Tuning a minibinder against an AlpA family phage regulatory protein

The target, an AlpA family phage regulatory protein from Hyphomicrobiales: MENAVSEAVPTETVSFCSIAETCEITSLSRPTIWRLVRDGTFPRPVALTDRRNAFVRSEVNAWLRERIESRSAPVDA

The starting design, a 94-residue minibinder: QSLKQIVEKRADVIKDLFEKNKNAFSKDAKDEFNYVMDKFYKGLVEAEDDKKKIRKAYKDYKKGMRKFIKQFGNSDNAQARLVIREIKKLLKQQ

Folding the sequences together gives this model.
């Protein structure tokens, strides 16, 4: 089989956002993030250990893109 | 100010102090500090407007922060020791 061109999609790497990092990326406060998680409108965190939680970076980014794509009418000045 | 706003502001002062100095702390210390903070903020959301639950969340937060202080207060890093002493002072004043 000919494999002369290596255009394979880069190996996807799963990476995590800490809660603090997630707040920076989204511009939301920690209480707001937790409220959105409770309400099912933000990706659920992953328990990395019994004392460490993180969000999946791709899921946070996807949530942000969805917010951008679904923005409502502009806010009138 | 509501009780929730008061306890959140108190925790934010300690969070901000730690964050400004986080490079003085080990990964284990940073991870444990963040666990205590995140557990508190999550607990505040789950308490909603229930003052008894808010007080319990804050009491548990202070207990967790005191445990953090015991575990990491004897750091080899002098700046970390100073920050932990200041956190201890802030907890007493609150």
């Amino acid at each position: 089989m000919e494999n002369a061109v290596s255009e394979a999609v880069p190996t996807e790497t799963v990476s995590f956002c800490s809660i603090a990092e997630t707040c920076e990326i989204t511009s939301l406060s920690r209480p707001t993030i937790w409220r959105l998680v409770r309400d099912g409108t933000f990706p659920r965190p992953v328990a990395l250990t019994d004392r460490r939680n993180a969000f999946v970076r791709s899921e946070v980014n996807a949530w942000l893109r969805e917010r951008i794509e679904s923005r409502s009418a502009p806010v009138d000045a | 100010q509501s009780l929730k706003q008061i306890v959140e502001k108190r925790a934010d002062v300690i969070k901000d102090l730690f964050e400004k100095n986080k490079n003085a702390f080990s990964k284990d210390a940073k991870d444990e500090f963040n666990y205590v903070m995140d557990k508190f903020y999550k607990g505040l959301v789950e308490a909603e407007d229930d003052k008894k639950k808010i007080r319990k969340a804050y009491k548990d937060y202070k207990k967790g922060m005191r445990k953090f202080i015991k575990q990491f207060g004897n750091s080899d890093n002098a700046q970390a020791r100073l920050v932990i002493r200041e956190i201890k002072k802030l907890l007493k004043q609150q």

The site is rich in arginine. The target's helices contribute Ile19, Ala20, Glu24, Arg30, Pro31, Trp34, Arg35, Val37 and Arg38, its strands Ala47, Arg52 and Asn53, and its loops Arg44 and Arg51. All structures and binding effects here are computed, not measured.

Each mutant is built on and compared with the working design, the best so far. Mutations are always in the binder. The starting design has no reliably predicted placement on the target, so its residues begin without known partners.

1. Q: What does Asp38Ser/Tyr41Lys, which removes an acid and an aromatic ring from the binder's second helix, do? A: The mutant ranks worse. It too lacks a reliable placement, so contacts offer no explanation.

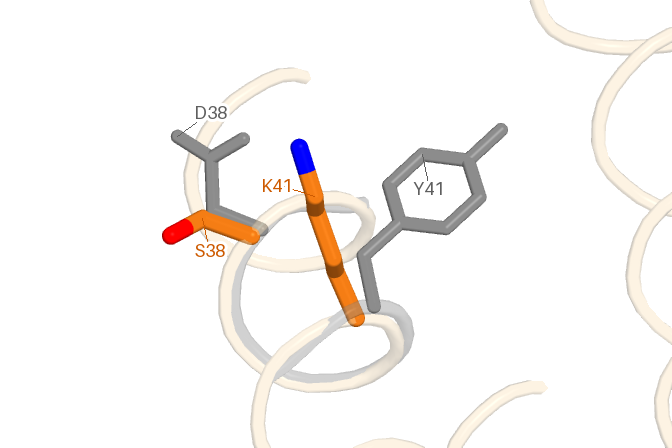
Asp38Ser/Tyr41Lys, with the old binder overlaid on the new pose and no target residue near enough to draw; close-ups show old side chains gray, new ones orange and target residues blue. Each close-up shows one of several predicted models, with close polar atoms joined by dashes; the text follows the consensus of the predictions, so the two can differ.

2. Q: How about Glu8Lys/Lys42Trp, a charge reversal in the first helix and a large ring in the second? A: A weaker binder is expected, and how it docks remains unclear.

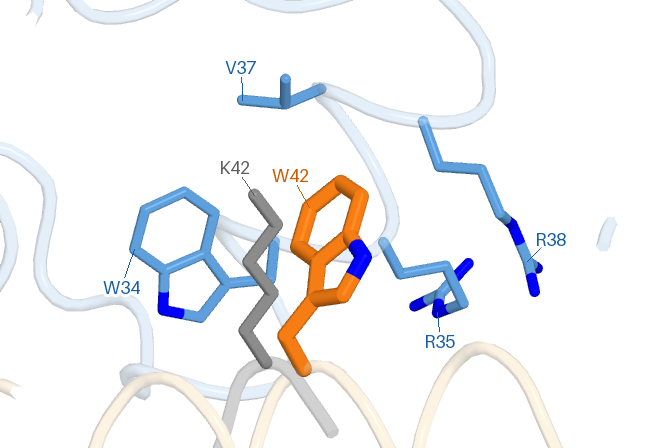
Lys42Trp with target Trp34, Arg35, Val37 and Arg38.

3. Q: Glu32Leu/Lys42Met makes two charged positions in the second helix hydrophobic. What follows? A: It ranks worse, with no trustworthy complex to show why.

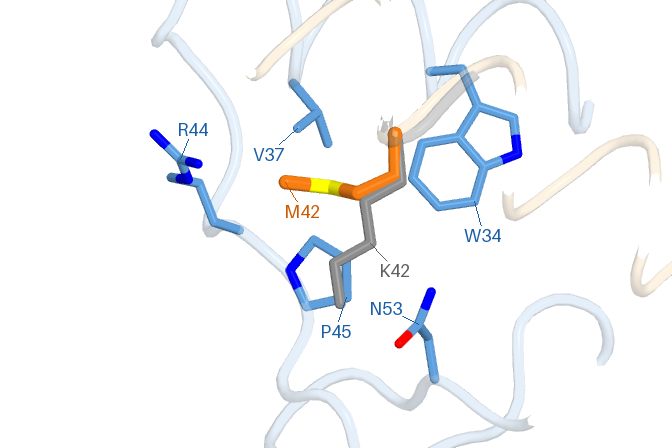
Lys42Met near target Trp34, Val37 and Asn53, with the old binder overlaid on the new pose.

4. Q: What comes of Tyr35Gln/Glu48Met, which removes a ring from the second helix and an acid from a loop? A: Predicted binding weakens, and the placement stays uncertain.

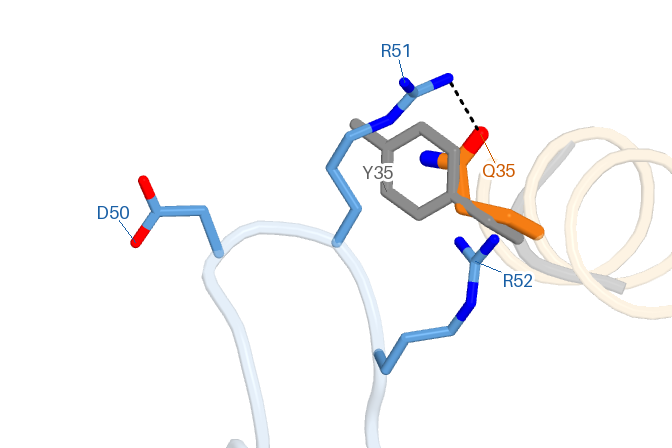
Tyr35Gln with target Asp50, Arg51 and Arg52.

5. Q: Asp31Ala/Glu48Trp removes acids from the same helix and loop. How does it fare? A: This one ranks worse as well, without settling on the target.

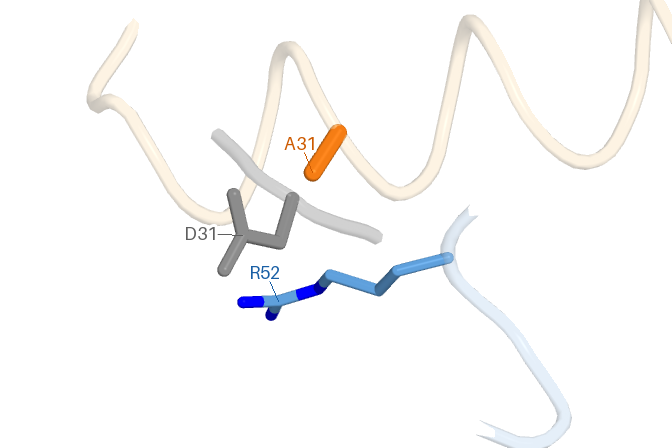
Asp31Ala with target Arg52.

6. Q: What about Glu32Met/Asp38Glu, dropping one acid in the second helix and lengthening another? A: The mutant is expected to be a weaker binder. There are no dependable contacts to interpret.

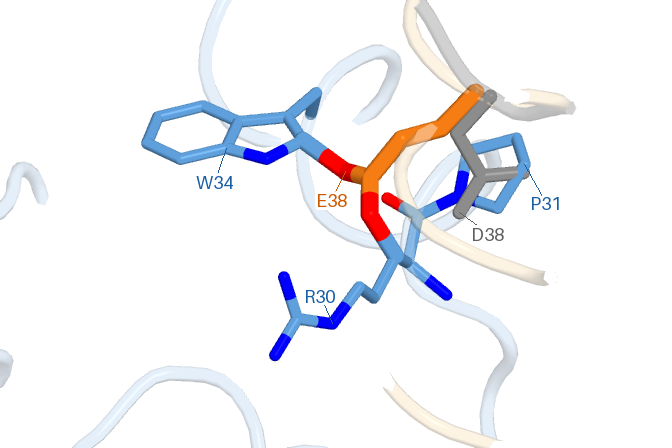
Asp38Glu near target Arg30, Pro31 and Trp34, with the old binder overlaid on the new pose.

7. Q: Glu32Leu/Tyr35Ile puts aliphatic side chains a helical turn apart. What is the effect? A: It ranks worse, with docking unresolved, so the starting sequence remains the working design.

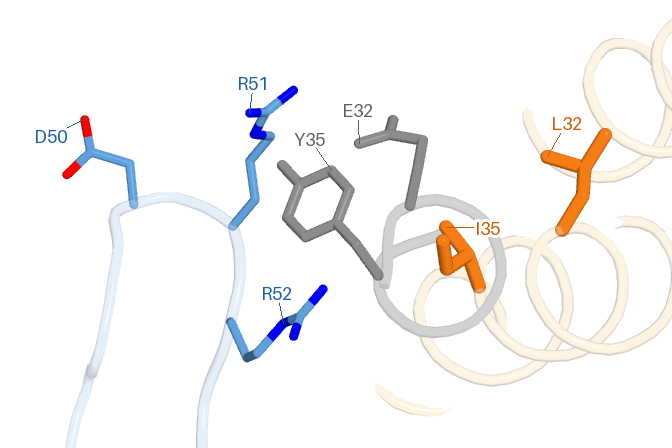
Glu32Leu/Tyr35Ile with target Asp50, Arg51 and Arg52.

8. Q: What happens when Lys9Glu/Lys15Asp turns two bases in the first helix into acids? A: The mutant ranks better and becomes the working design, now with a credible placement. Asp15 lies against target Arg30 and forms a salt bridge with it, while Glu9 has no lasting partner. That bridge is a plausible cause, though both mutations make the binder less positive, which may suit this basic surface.

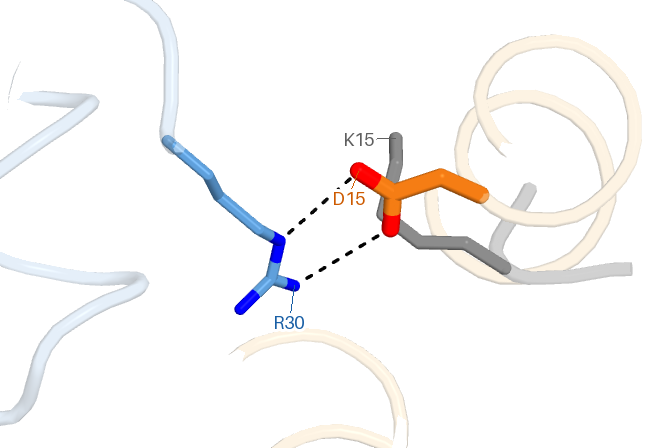
Lys15Asp with target Arg30.

9. Q: Binder Glu19 sits near the like-charged target Glu24, and binder Lys42 rests on target Trp34. What does Glu19Arg/Lys42Glu do? A: The ranking is about the same, and the mutations are not kept. Arg19 finds no stable partner. Glu42 stays on Trp34 and hydrogen bonds to target Asn53. Either both changes matter little or they cancel.

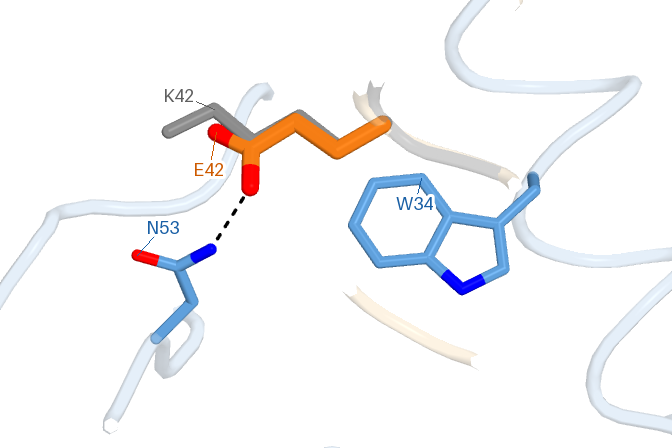
Lys42Glu near target Trp34 and Asn53, with the old binder overlaid on the new pose.

10. Q: Binder Glu32 forms a salt bridge with target Arg51. Binder Asp38 forms one with Arg30 and touches Ile19 and Trp34. How does Glu32Ala/Asp38Glu fare? A: It ranks far worse, and the placement becomes unreliable. Alanine cannot pair with Arg51, and glutamate may be too long at 38. Either could be responsible.

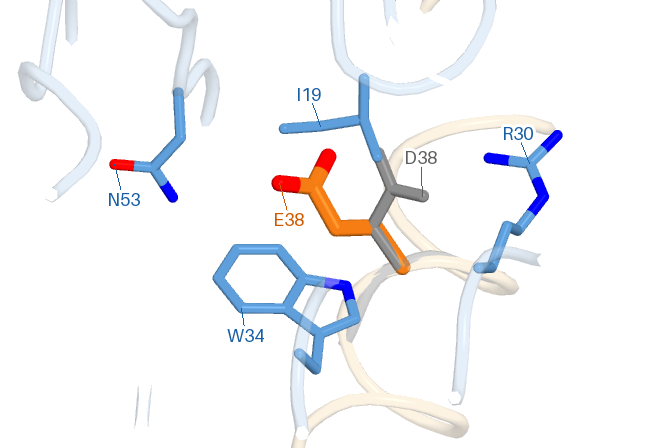
Asp38Glu near target Ile19, Arg30 and Trp34, with the mutant overlaid on the earlier pose.

11. Q: Asp38Glu/Tyr41His pairs that longer acid with a change to binder Tyr41, which lies over target Arg30 and Pro31. What results? A: A weaker binder is expected, again without a dependable pose. The acid at 38 survives, so the cause may be its extra length or histidine's smaller, more polar ring.

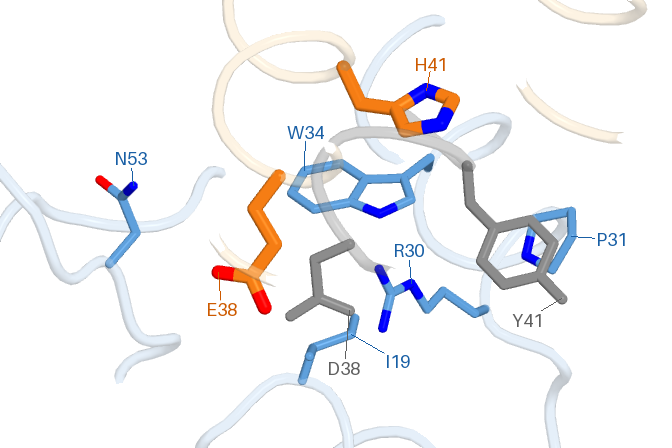
Asp38Glu/Tyr41His with target Ile19, Arg30, Pro31 and Trp34.

12. Q: Binder Asp15 and Asp38 both pair with target Arg30. What if Asp15Phe/Asp38Ile makes them hydrophobic? A: The mutant ranks far worse and has no clear placement. Neither new side chain can accept hydrogen bonds from the arginine, a likely reason.

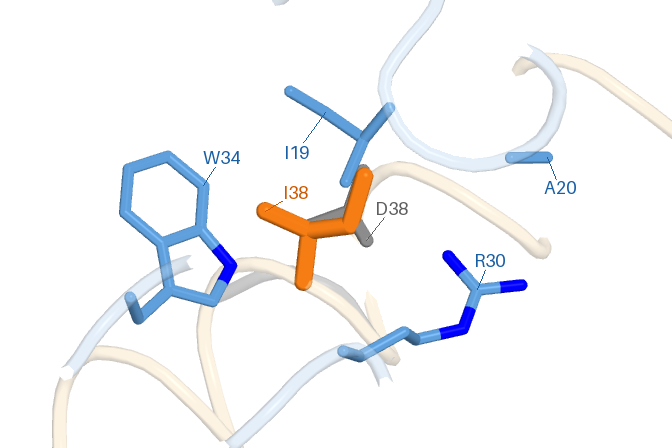
Asp38Ile near target Ile19, Ala20, Arg30 and Trp34, with the mutant overlaid on the earlier pose.

13. Q: Binder Lys42 rests on target Trp34. Binder Val45 touches Pro31, Trp34, Arg35 and Arg38, with a backbone hydrogen bond to the last. What does Lys42Glu/Val45Ala change? A: Predicted binding hardly moves, and the working design stays. Glu42 still meets Trp34, while Ala45 touches only Trp34 and Arg38. Both positions appear to allow some variation.

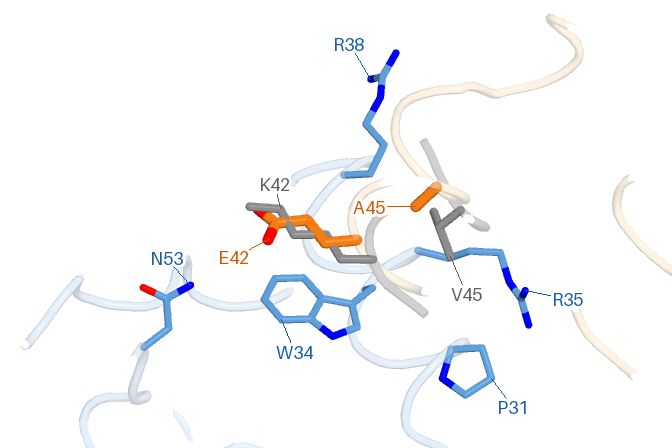
Lys42Glu/Val45Ala with target Pro31, Trp34, Arg35, Arg38 and Asn53.

14. Q: Asp15Asn/Asp38Phe replaces the same two partners of target Arg30 with an amide and a ring. How does that go? A: A much weaker binder is expected, and its docking is uncertain. Both salt bridges become impossible, and phenylalanine may crowd target Ile19 and Trp34.

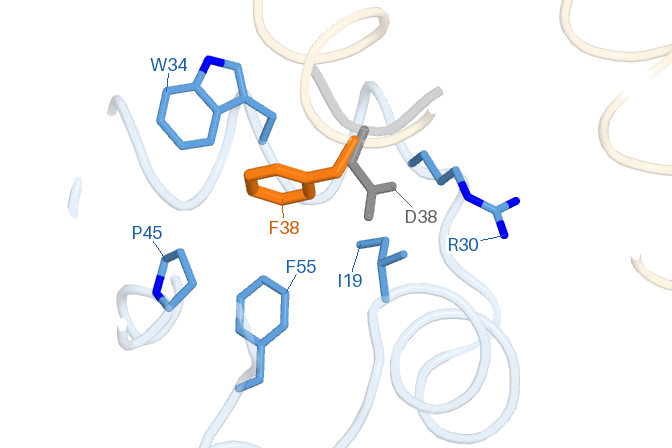
Asp38Phe with target Ile19, Arg30 and Trp34.

15. Q: Binder Arg10 has no lasting target partner, and binder Asn34 hydrogen bonds to target Arg30. What does Arg10Gly/Asn34Asp do? A: It ranks far better and is carried forward. Asp34 forms a salt bridge with Arg30, while Gly10 stays out of contact. Binder Asp12 and Asp15 now touch target Pro31, and binder Lys4 comes near the like-charged Arg38. Adding charge without changing shape at 34 probably helps, though losing Arg10 may contribute.

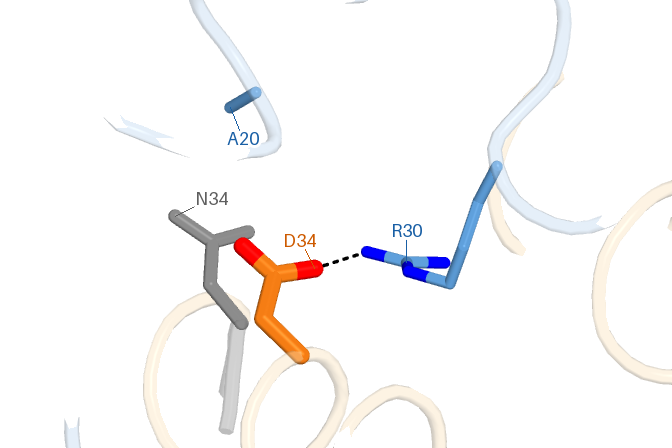
Asn34Asp with target Ala20 and Arg30.

16. Q: Binder Tyr41 now covers target Arg30, Pro31 and Trp34, and binder Val45 touches Arg38. What about Tyr41His/Val45Ile? A: This mutant ranks far worse. His41 keeps only Trp34, Ile45 touches Trp34 and Arg38, and binder Asp38 loses target Ile19. Reduced coverage at 41 is a likely cause, although histidine is never tested alone.

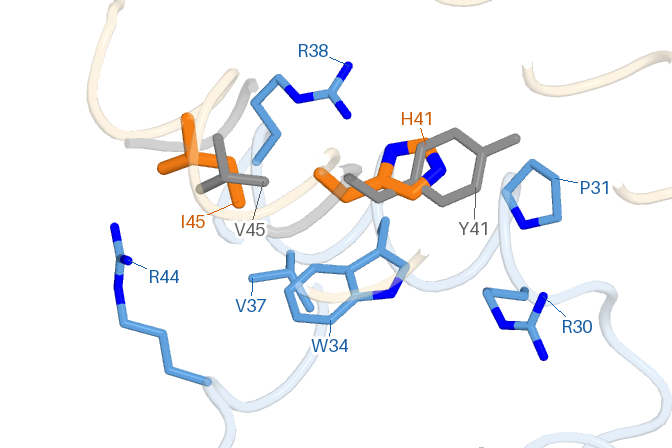
Tyr41His/Val45Ile with target Arg30, Pro31, Trp34 and Arg38.

17. Q: Binder Glu32 pairs with target Arg51, and binder Asp34 with Arg30. What if Glu32Asp/Asp34Glu swaps their lengths? A: Expected binding is much weaker. Asp32 keeps its salt bridge, but Glu34 leaves Arg30 to touch target Ile19 and hydrogen bond to its backbone. This suggests the acid's reach at 34 matters as well as its charge.

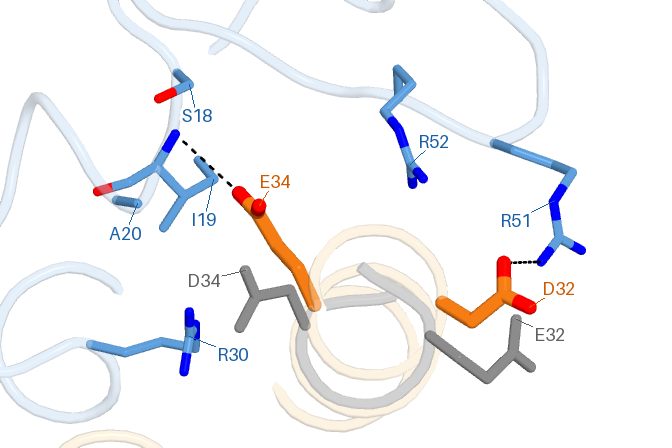
Glu32Asp/Asp34Glu with target Ile19, Arg30 and Arg51.

18. Q: Binder Lys4 is near the like-charged target Arg38. Binder Asp38 touches target Ile19, pairs with Arg30 and hydrogen bonds to Trp34. How does Lys4Leu/Asp38Asn fare? A: It ranks better and becomes the working design. Leu4 rests against Arg38, presumably relieving repulsion. Asn38 still touches Ile19 and hydrogen bonds to Arg30 and Trp34, and binder Val45 gains Trp34 and Val37. The credit cannot be divided, but position 38 apparently can do without charge when its size and hydrogen bonding are preserved.

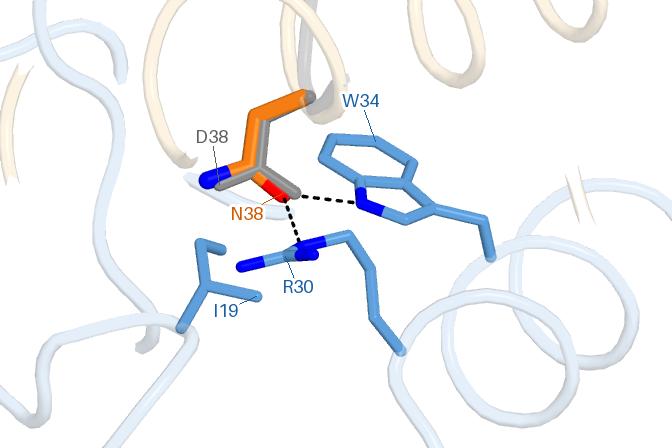
Asp38Asn with target Ile19, Arg30 and Trp34.

19. Q: Binder Lys22 only grazes target Glu24, as binder Leu44 does Arg38. What does Lys22Tyr/Leu44Tyr bring? A: The mutant ranks far worse. Tyr22 has no stable partner, Tyr44 lies against Arg38 and hydrogen bonds to it, and binder Val45 loses target Val37. These contacts do not readily explain so large a drop.

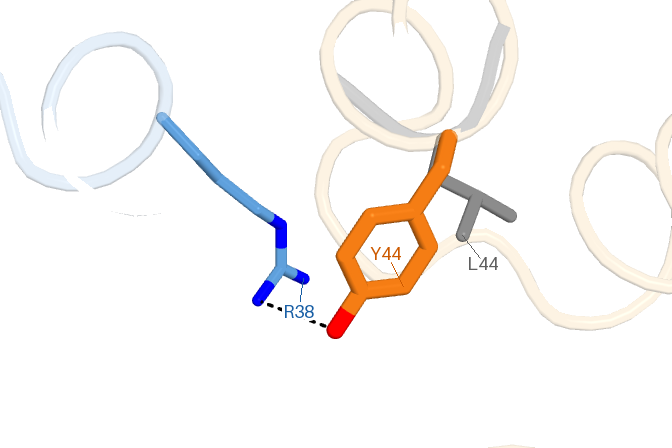
Leu44Tyr with target Arg38.

The best design overall is mutant 18, carrying Lys4Leu/Lys9Glu/Arg10Gly/Lys15Asp/Asn34Asp/Asp38Asn. It ranks far better than the start, and its interface is predicted with confidence.

Its sequence: QSLLQIVEEGADVIDDLFEKNKNAFSKDAKDEFDYVMNKFYKGLVEAEDDKKKIRKAYKDYKKGMRKFIKQFGNSDNAQARLVIREIKKLLKQQ

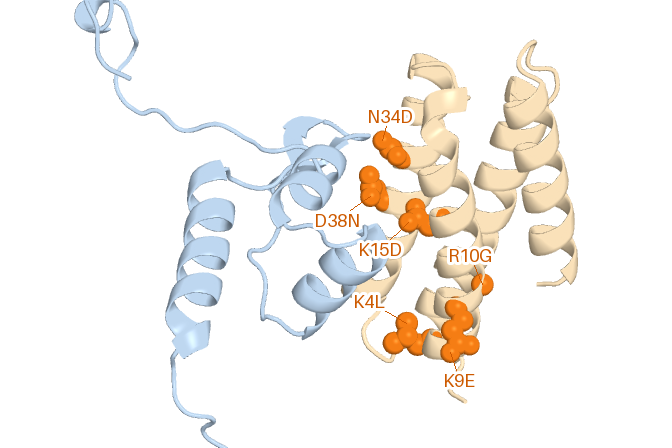
The final complex, with the target pale blue, the binder pale orange and side chains that differ from the start as orange spheres.

What does this target want? The predictions favor acids facing its arginines, above all Arg30, which pairs with binder Asp15, Glu19 and Asp34. Binder Glu8 pairs with target Arg38, Asp12 with Arg35, and Glu32 with Arg51. Length appears to count too: aspartate is favored at 34, and a short hydrogen-bonding residue, asparagine or aspartate, at 38 beside target Ile19, Arg30 and Trp34.

Packing completes the modelled interface. Binder Tyr41 spans target Arg30, Pro31 and Trp34, Met37 touches Arg30, and Tyr35 rests on Arg51. Leu4 offers a neutral surface to target Arg38, and the compact Val45 meets Trp34, Val37 and Arg38. Binder position 42, against Trp34, seems to accept lysine or glutamate.

The predictions argue against positive charges near the target's arginines, removing the acid at binder position 15, glutamate at 34 or 38, hydrophobic residues at 38, histidine at 41, and tyrosines at 22 and 44 together. Since every mutant changes two positions, advice on any single one remains an inference.